Student: Here is the target, an anti-sigma factor antagonist from Gammaproteobacteria: MTIQSQLDTSNKQLTIHVGQRFDFRVHREFRDCYTSTDGANSTYVINLENTTYMDSSALGMLLLLREHSGGETSRLILRKVKPELMKILRISNFDQLFTIENG

And here is the starting design, a 66-residue minibinder: SLKEKVDSLHSQLQQVDAELQEAIESAIANGLDDDPDVKREIARLMREFKRLLKAYDEASDAYEAQ

Folding the sequences together gives this model.
Amino acid sequence: MTIQSQLDTSNKQLTIHVGQRFDFRVHREFRDCYTSTDGANSTYVINLENTTYMDSSALGMLLLLREHSGGETSRLILRKVKPELMKILRISNFDQLFTIENG
Amino acid sequence: SLKEKVDSLHSQLQQVDAELQEAIESAIANGLDDDPDVKREIARLMREFKRLLKAYDEASDAYEAQ
């Protein structure tokens, strides 16, 4: 499943929709969604509605996005995270680095 | 060569990814997902993976551009 993204330039918001698997196979596609954005003072939404699997490499990919965003100067949101993915996110402290939002 | 650098970084990524995946899977299996020492080690491995992934991307882009 390919990654899809929408850029709202008026609100400086990038939404990235990840497919069923969030692992290293999609890293180039994921990176290409955000590398052309300004980085700072933006909102990055990662929609995981369709994602049933993610591994440790996905965590690294999210950390690179956070670095691109300037960290605290941007809003970083993980949206519609399925319950089976919450343990990997908690053990890696991503609930402290990203806002986990189900609505 | 740039190709050798890309291949070396890819190999290093695979090694750290395996260590990180094992650490996460072991912690979950043992009910240690809230243990601060375990979380600290996972954070260390994640920072290493991120560093290597950034280096890999830069080397890969340079190789494809030549």

Where do they meet?

Tutor: The binder lays two helices and their connecting loop across a mostly helical surface. On the target, Leu59, Leu63, Leu64, Ile88, Ile91 and Phe94 form a hydrophobic stretch beside Ser56, Ser57 and Gly60. Phe24, His27, Arg28 and Arg31 lie toward one end, Lys87 and Arg90 toward the other, and Glu67 along the edge. All structures and binding outcomes here are computed, not measured.

Student: What happens with I42V+Y56F+D57E?

Tutor: Predicted binding is essentially unchanged, so the starting design remains the parent sequence, the one each step builds on. Val42 still touches target Ile91 and Ser92, and Phe56 still meets target Phe24 and His27. Glu57 keeps the salt bridge to target Arg31, though not the hydrogen bond to His27.

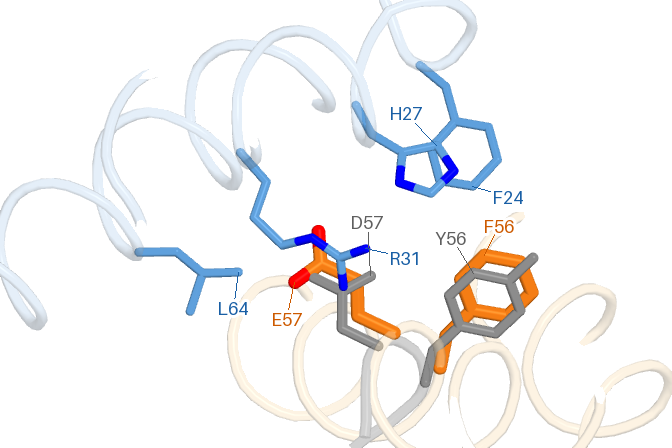
D57E and Y56F near target Phe24, His27 and Arg31, with old side chains gray, new ones orange and target residues blue. Dashes in these pictures mark polar contacts in a single prediction; the description keeps to bonds found in a majority of the models.

Student: And Q14M+D33I?

Tutor: This pair is predicted to improve binding and becomes the parent sequence. Gln14 has no steady partner, whereas Met14 reaches target Phe24. In the loop, Asp33 touches only target Ile91, while Ile33 also lies against Lys87 and Arg90, whose long side chains offer nonpolar surface. Either gain could be responsible.

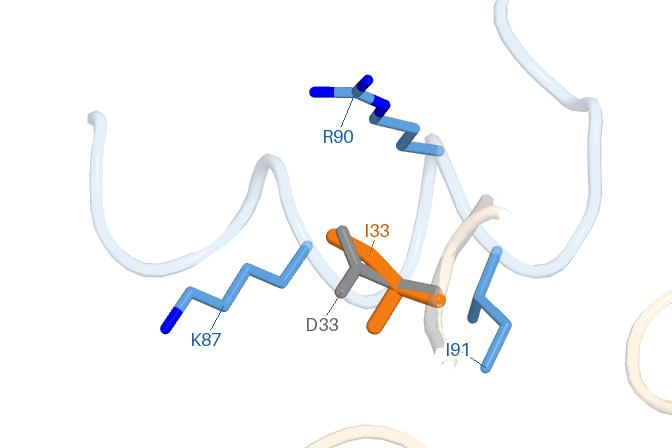
D33I beside target Lys87, Arg90 and Ile91.

Student: What about V38A+M46L+D57E?

Tutor: The model finds this design more likely to bind, and all three mutations carry forward. Leu46 keeps methionine's contacts with target Leu59, Leu63 and Phe94 but drops Ser92; its branched shape may suit that hydrophobic patch. Glu57 holds both target His27 and Arg31, as aspartate does, and position 38 only grazes target Ile91 either way.

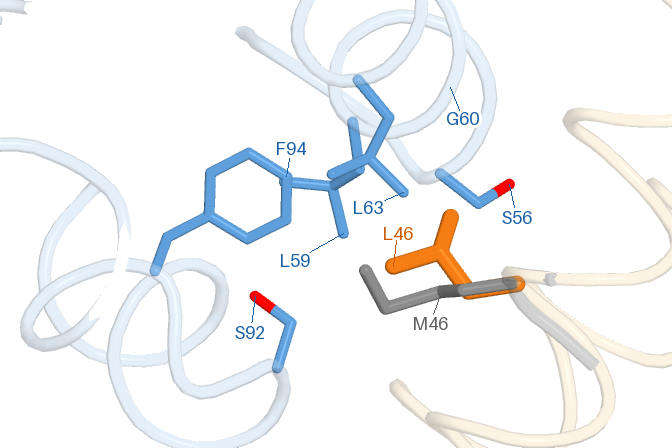
M46L among target Leu59, Leu63, Ser92 and Phe94.

Student: How does Q21F+L46E+F49S fare?

Tutor: It is expected to hurt badly, and the binder docks differently. Gln21's hydrogen bonds to target Ser56 vanish, and Phe21 settles near target Phe24 and Met61. Glu46 leaves leucine's patch for target Leu64, while Ser49 trades target Ser57 and Gly60 for Arg31. The cost of burying a charge at 46 is one plausible cause.

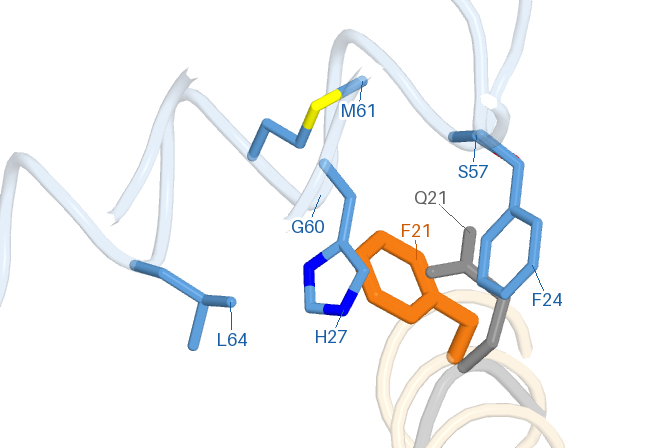
Q21F near target Phe24, His27 and Met61, with the old binder laid onto the new pose.

Student: Suppose we take D17E+K54R+E57D.

Tutor: These are predicted to impair binding severely, and the pose shifts. Glu17 still hydrogen-bonds to target Ser56 and Ser57, and Asp57 keeps target His27 and Arg31 while adding Arg28. But Arg54 loses lysine's hold on target Leu64 and Glu67, and binder Met14 leaves target Phe24. Preserving every charge does not preserve the geometry.

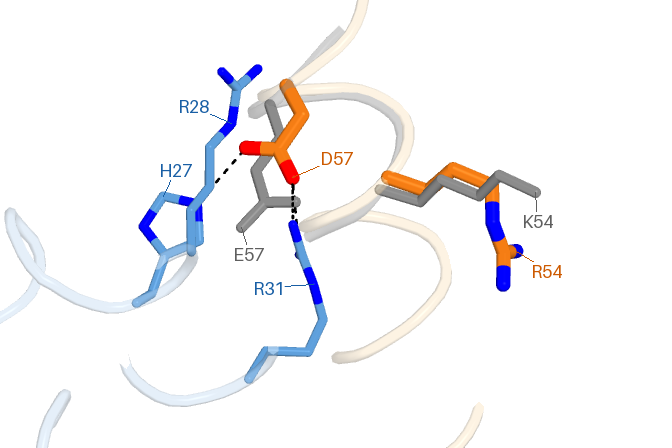
E57D and K54R with target His27, Arg28 and Arg31, the old binder laid onto the new pose.

Student: What does K50P+Y56K do?

Tutor: It leaves the design less likely to bind, by the model. Pro50 still touches target Leu63 and Leu64 but loses lysine's salt bridge to Glu67, and proline tends to strain a helix. Lys56 gives up tyrosine's contact with target His27 and only brushes Phe24.

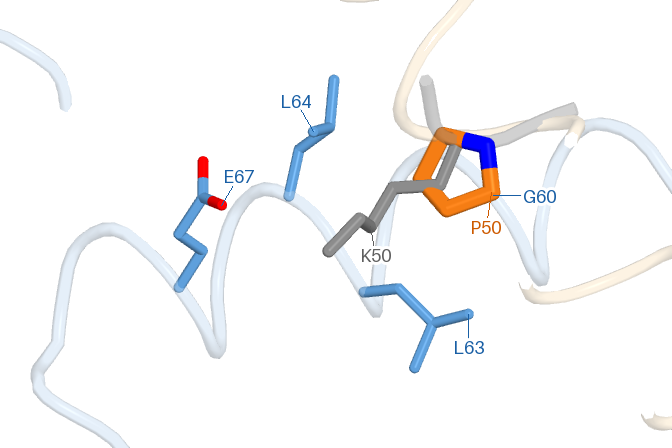
K50P beside target Leu63, Leu64 and Glu67.

Student: And H10Q+D34E?

Tutor: The prediction hardly moves, and the parent sequence stays. Gln10 loses only histidine's marginal contact with target Phe24. Glu34 preserves aspartate's salt bridge to target Arg90, so either acid seems to serve.

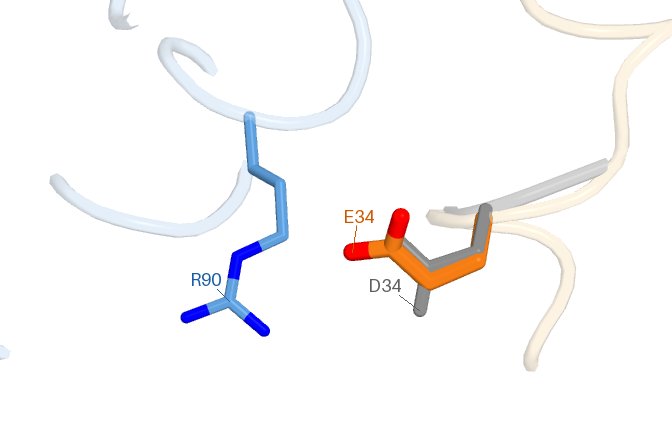
D34E beside target Arg90.

Student: What comes of F49S+E64W?

Tutor: Predicted binding is greatly impaired, and the binder adopts another pose. Phe49 covers target Ser57 and Gly60, whereas Ser49 scarcely reaches Ser57. Trp64 loses glutamate's salt bridge to target Arg28 and finds no steady replacement. Both designs with Ser49 dock differently, hinting that serine is too short.

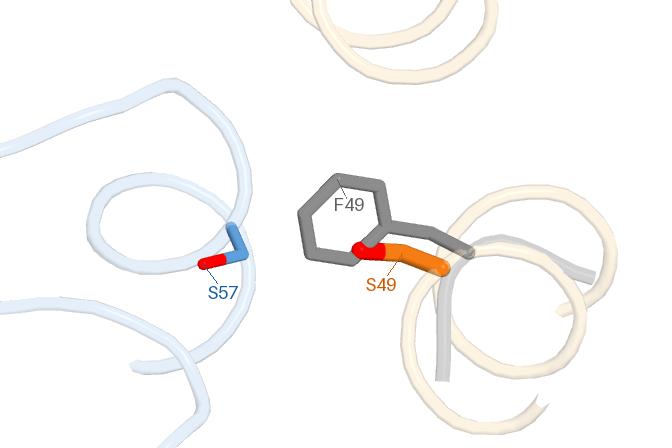
F49S near target Ser57, with the old binder laid onto the new pose.

Student: How about L20R+A27Y+L46A?

Tutor: That is expected to hurt a great deal. Arg20 still lies on target Ser56, and Tyr27 on target Ile91, like the residues they replace. Ala46, however, loses target Leu59 and Phe94 and hardly reaches Leu63. Leaving that patch unfilled is the likeliest explanation.

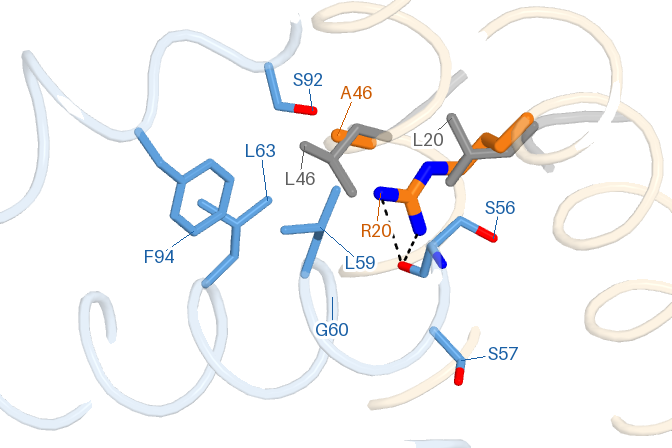
L46A and L20R near target Ser56, Leu59, Leu63 and Phe94.

Student: What if we make L46D+F49Y+E57K?

Tutor: The design is far less likely to bind, by the model, which cannot place it reliably, so the new contacts are unknown. In the parent's arrangement, Asp46 would bring charge to the hydrophobic patch, Tyr49 would add a hydroxyl near target Gly60, and Lys57 would face target Arg31 with a like charge.

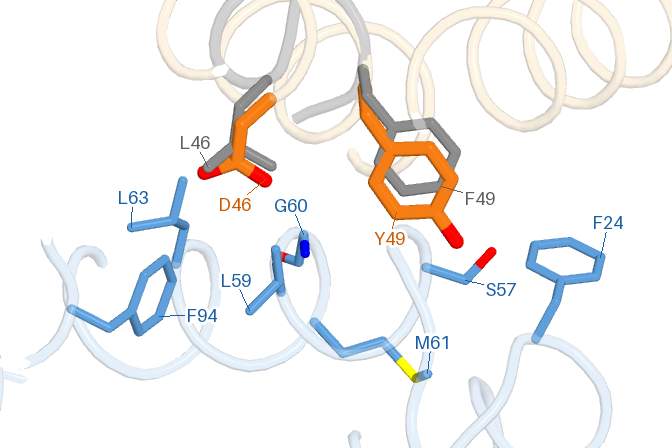
L46D and F49Y near target Leu59, Gly60, Leu63 and Phe94, with the variant laid onto the earlier design's pose.

Student: And K39R+L46M+D61N?

Tutor: The combination is predicted to impair binding sharply. Arg39 keeps lysine's hydrogen bonds to target Arg90's backbone and Asn93, but loses Ile91 and brings positive charge close to Arg90. Asn61 replaces salt bridges to target Arg28 and Arg31 with a hydrogen bond to Arg28. Met46 exchanges target Leu59 for Ser92. Earlier parents carry that methionine, so the electrostatic changes may matter more.

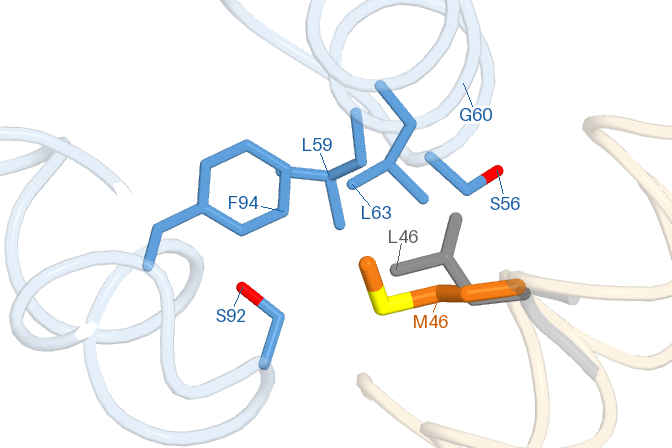
L46M among target Leu59, Leu63, Ser92 and Phe94.

Student: What is the outcome for L20F+K54G?

Tutor: It is expected to hurt. Phe20 extends leucine's contact with target Ser56 to Leu59 and Ile88, but binder Gln21 loses its hydrogen bonds to Ser56. Gly54 forfeits the salt bridge to target Glu67, nearly leaves Leu64, and may loosen the helix.

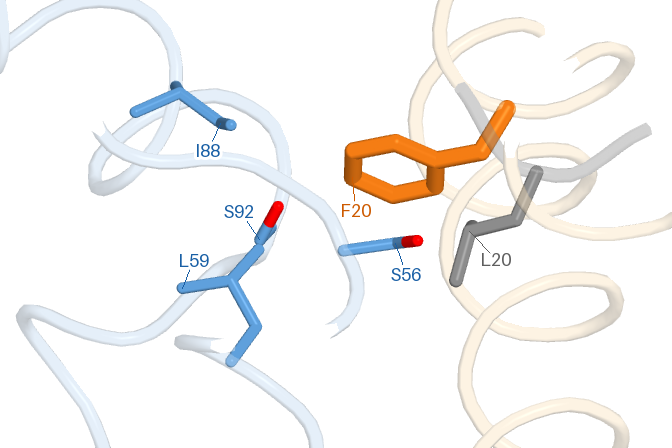
L20F near target Ser56, Leu59 and Ile88.

Student: What about K39I+L53I+E57I?

Tutor: By the model, binding becomes much less likely. Ile39 cannot make lysine's hydrogen bonds to target Arg90 and Asn93. Ile57 touches target His27 and Arg31 without glutamate's hydrogen bond or salt bridge. Ile53 keeps target Leu64 but swaps Met61 for Phe24. These polar partners seem to need more than nonpolar contact.

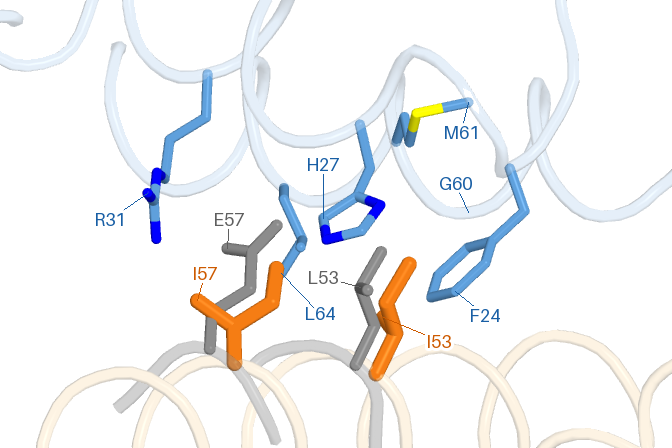
L53I and E57I near target Phe24, His27, Arg31, Met61 and Leu64.

Student: And I42Q+K54V?

Tutor: A large loss of binding is predicted. Gln42 loses target Ser92 and sets a polar group against Ile91, while Val54 keeps target Leu64 but cannot pair with Glu67. Binder Ile33 also slips off target Lys87 and Arg90.

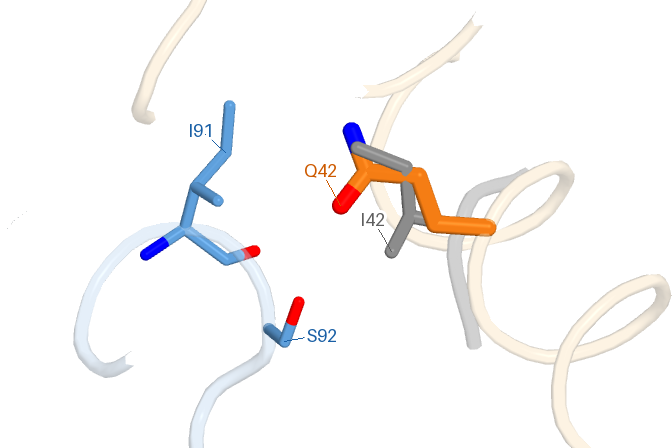
I42Q beside target Ile91 and Ser92.

Student: How does L13Y+L46Y do?

Tutor: It is expected to hurt considerably, with the binder docking in a different way. Tyr13 loses leucine's contact with target Phe24. Tyr46 abandons the Leu59 patch for target Phe24, Ser57 and Gly60, suggesting that the ring is too bulky for leucine's place.

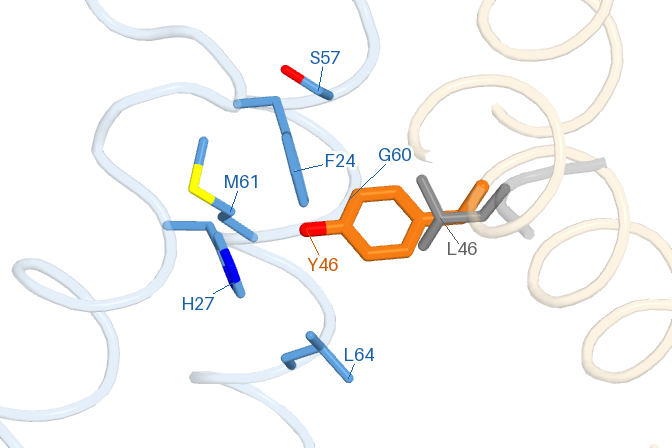
L46Y near target Phe24, Ser57 and Gly60, with the old binder laid onto the new pose.

Student: What happens with D17T+I42V+F49Q?

Tutor: This step is predicted to improve binding and gives the new parent sequence. Where Phe49 simply rests on target Ser57 and Gly60, Gln49 hydrogen-bonds to the backbone of Ser56 and Gly60, plausibly using reach that serine lacks. Thr17 stays with target Ser56 and Ser57 while removing an acid near target Asp55. Val42 retains isoleucine's partners. The credit cannot be divided among them.

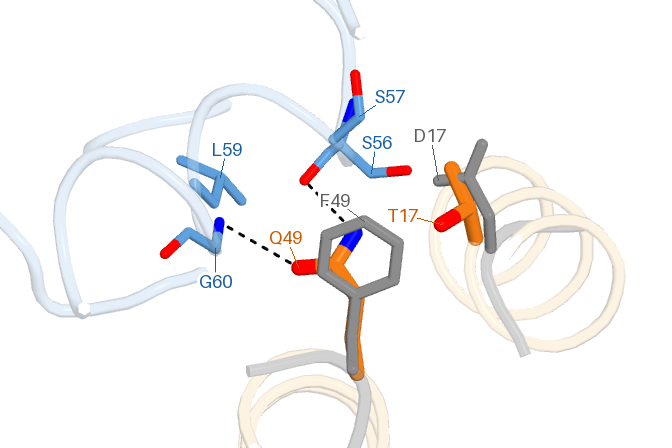
F49Q and D17T near target Ser56, Ser57 and Gly60.

Student: And D34G+K50E+L53F?

Tutor: The model rates this far less likely to bind and finds no trustworthy arrangement, so explanations are tentative. Gly34 removes the acid paired with target Arg90, and Glu50 would repel target Glu67. Phe53 might crowd leucine's space among target His27, Gly60, Met61 and Leu64.

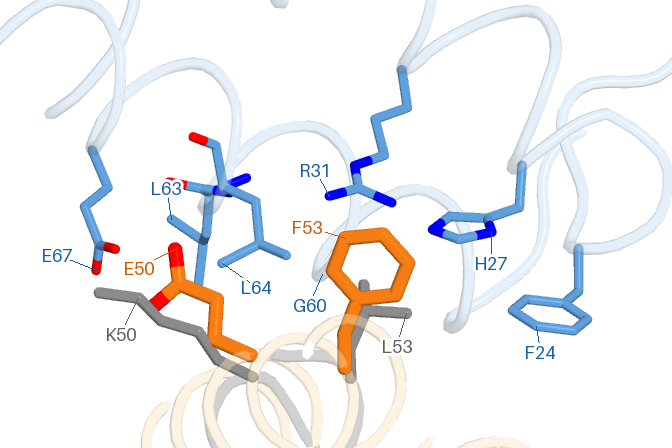
L53F and K50E near target His27, Gly60, Leu64 and Glu67, with the variant laid onto the earlier design's pose.

Student: What about H10M+Q21N+E57D?

Tutor: It is expected to make little difference, so the parent sequence stands. Met10 still touches target Phe24, Asn21 keeps the hydrogen bonds to target Ser56, and Asp57 holds target His27 and Arg31. This suggests E57D alone does not explain the earlier loss with D17E+K54R+E57D.

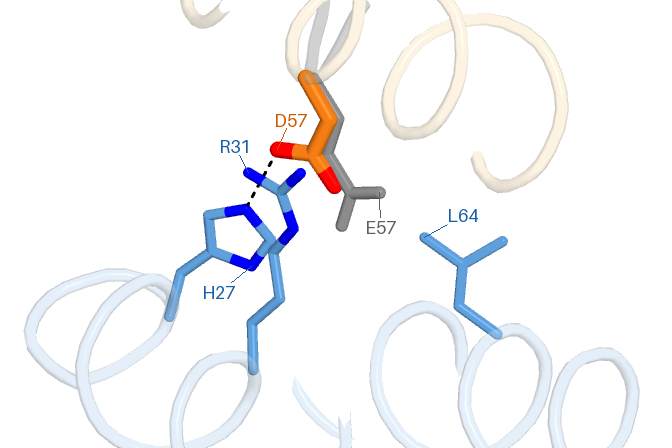
E57D beside target His27 and Arg31.

Student: And Q21K+I33D+K54W?

Tutor: These are predicted to impair binding. Lys21 loses glutamine's hydrogen bonds to target Ser56. Asp33 keeps target Lys87 but leaves Arg90 and Ile91, despite its charge complementing those basic residues. Trp54 touches target Leu64 without lysine's salt bridge to Glu67.

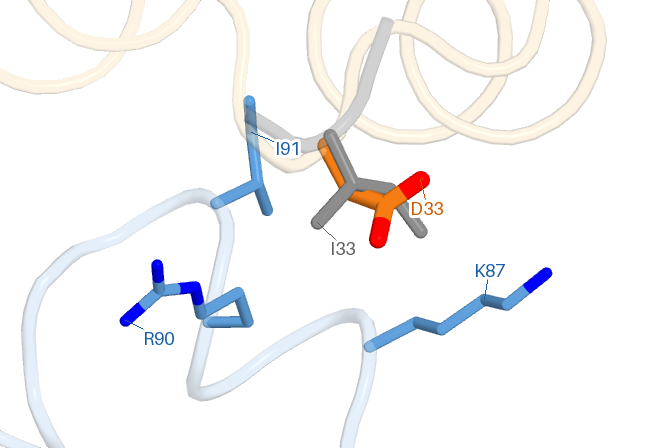
I33D beside target Lys87, Arg90 and Ile91.

Student: Which design comes out best overall?

Tutor: The one carrying Q14M+D17T+D33I+V38A+I42V+M46L+F49Q+D57E. It is far more likely to bind than the start, by the model, and its interface is predicted with confidence.

Its sequence is: SLKEKVDSLHSQLMQVTAELQEAIESAIANGLIDDPDAKREVARLLREQKRLLKAYEEASDAYEAQ

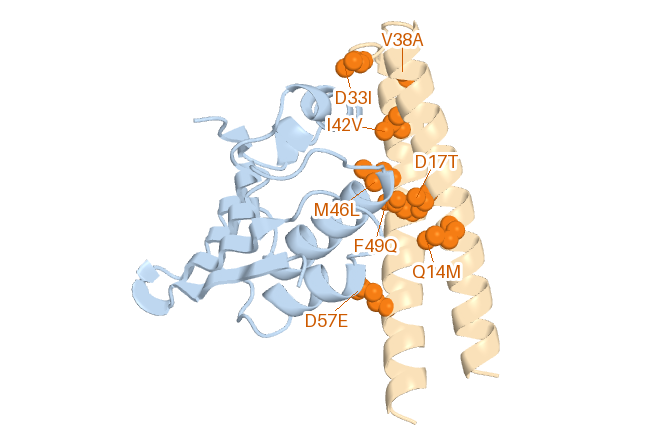
The final complex, target pale blue and binder pale orange, with side chains that differ from the start as orange spheres.

Student: So what does this target want from a binder?

Tutor: Since mutations come in groups, individual preferences are inferences. The predictions favor moderately sized hydrophobic residues along the center: leucine at binder position 46 against target Leu59, Leu63 and Phe94, leucine at 53 against Met61 and Leu64, and valine or isoleucine at 42 against Ile91. Binder Ile33 and Met14 extend that cover to target Arg90 and Phe24.

Around target Ser56 and Gly60, they favor neutral hydrogen-bonding groups on the binder: Thr17, Gln49, and glutamine or asparagine at 21. At the edges, they favor binder acids at 57, 61 and 64 facing target Arg31 and Arg28, another at 34 for Arg90, lysines at 50 and 54 for Glu67, and lysine at 39 for Asn93.

They argue against charged, tiny or aromatic residues at binder position 46, serine at 49, replacing Lys54, proline within a helix, and removing or reversing the charges that pair with the target's.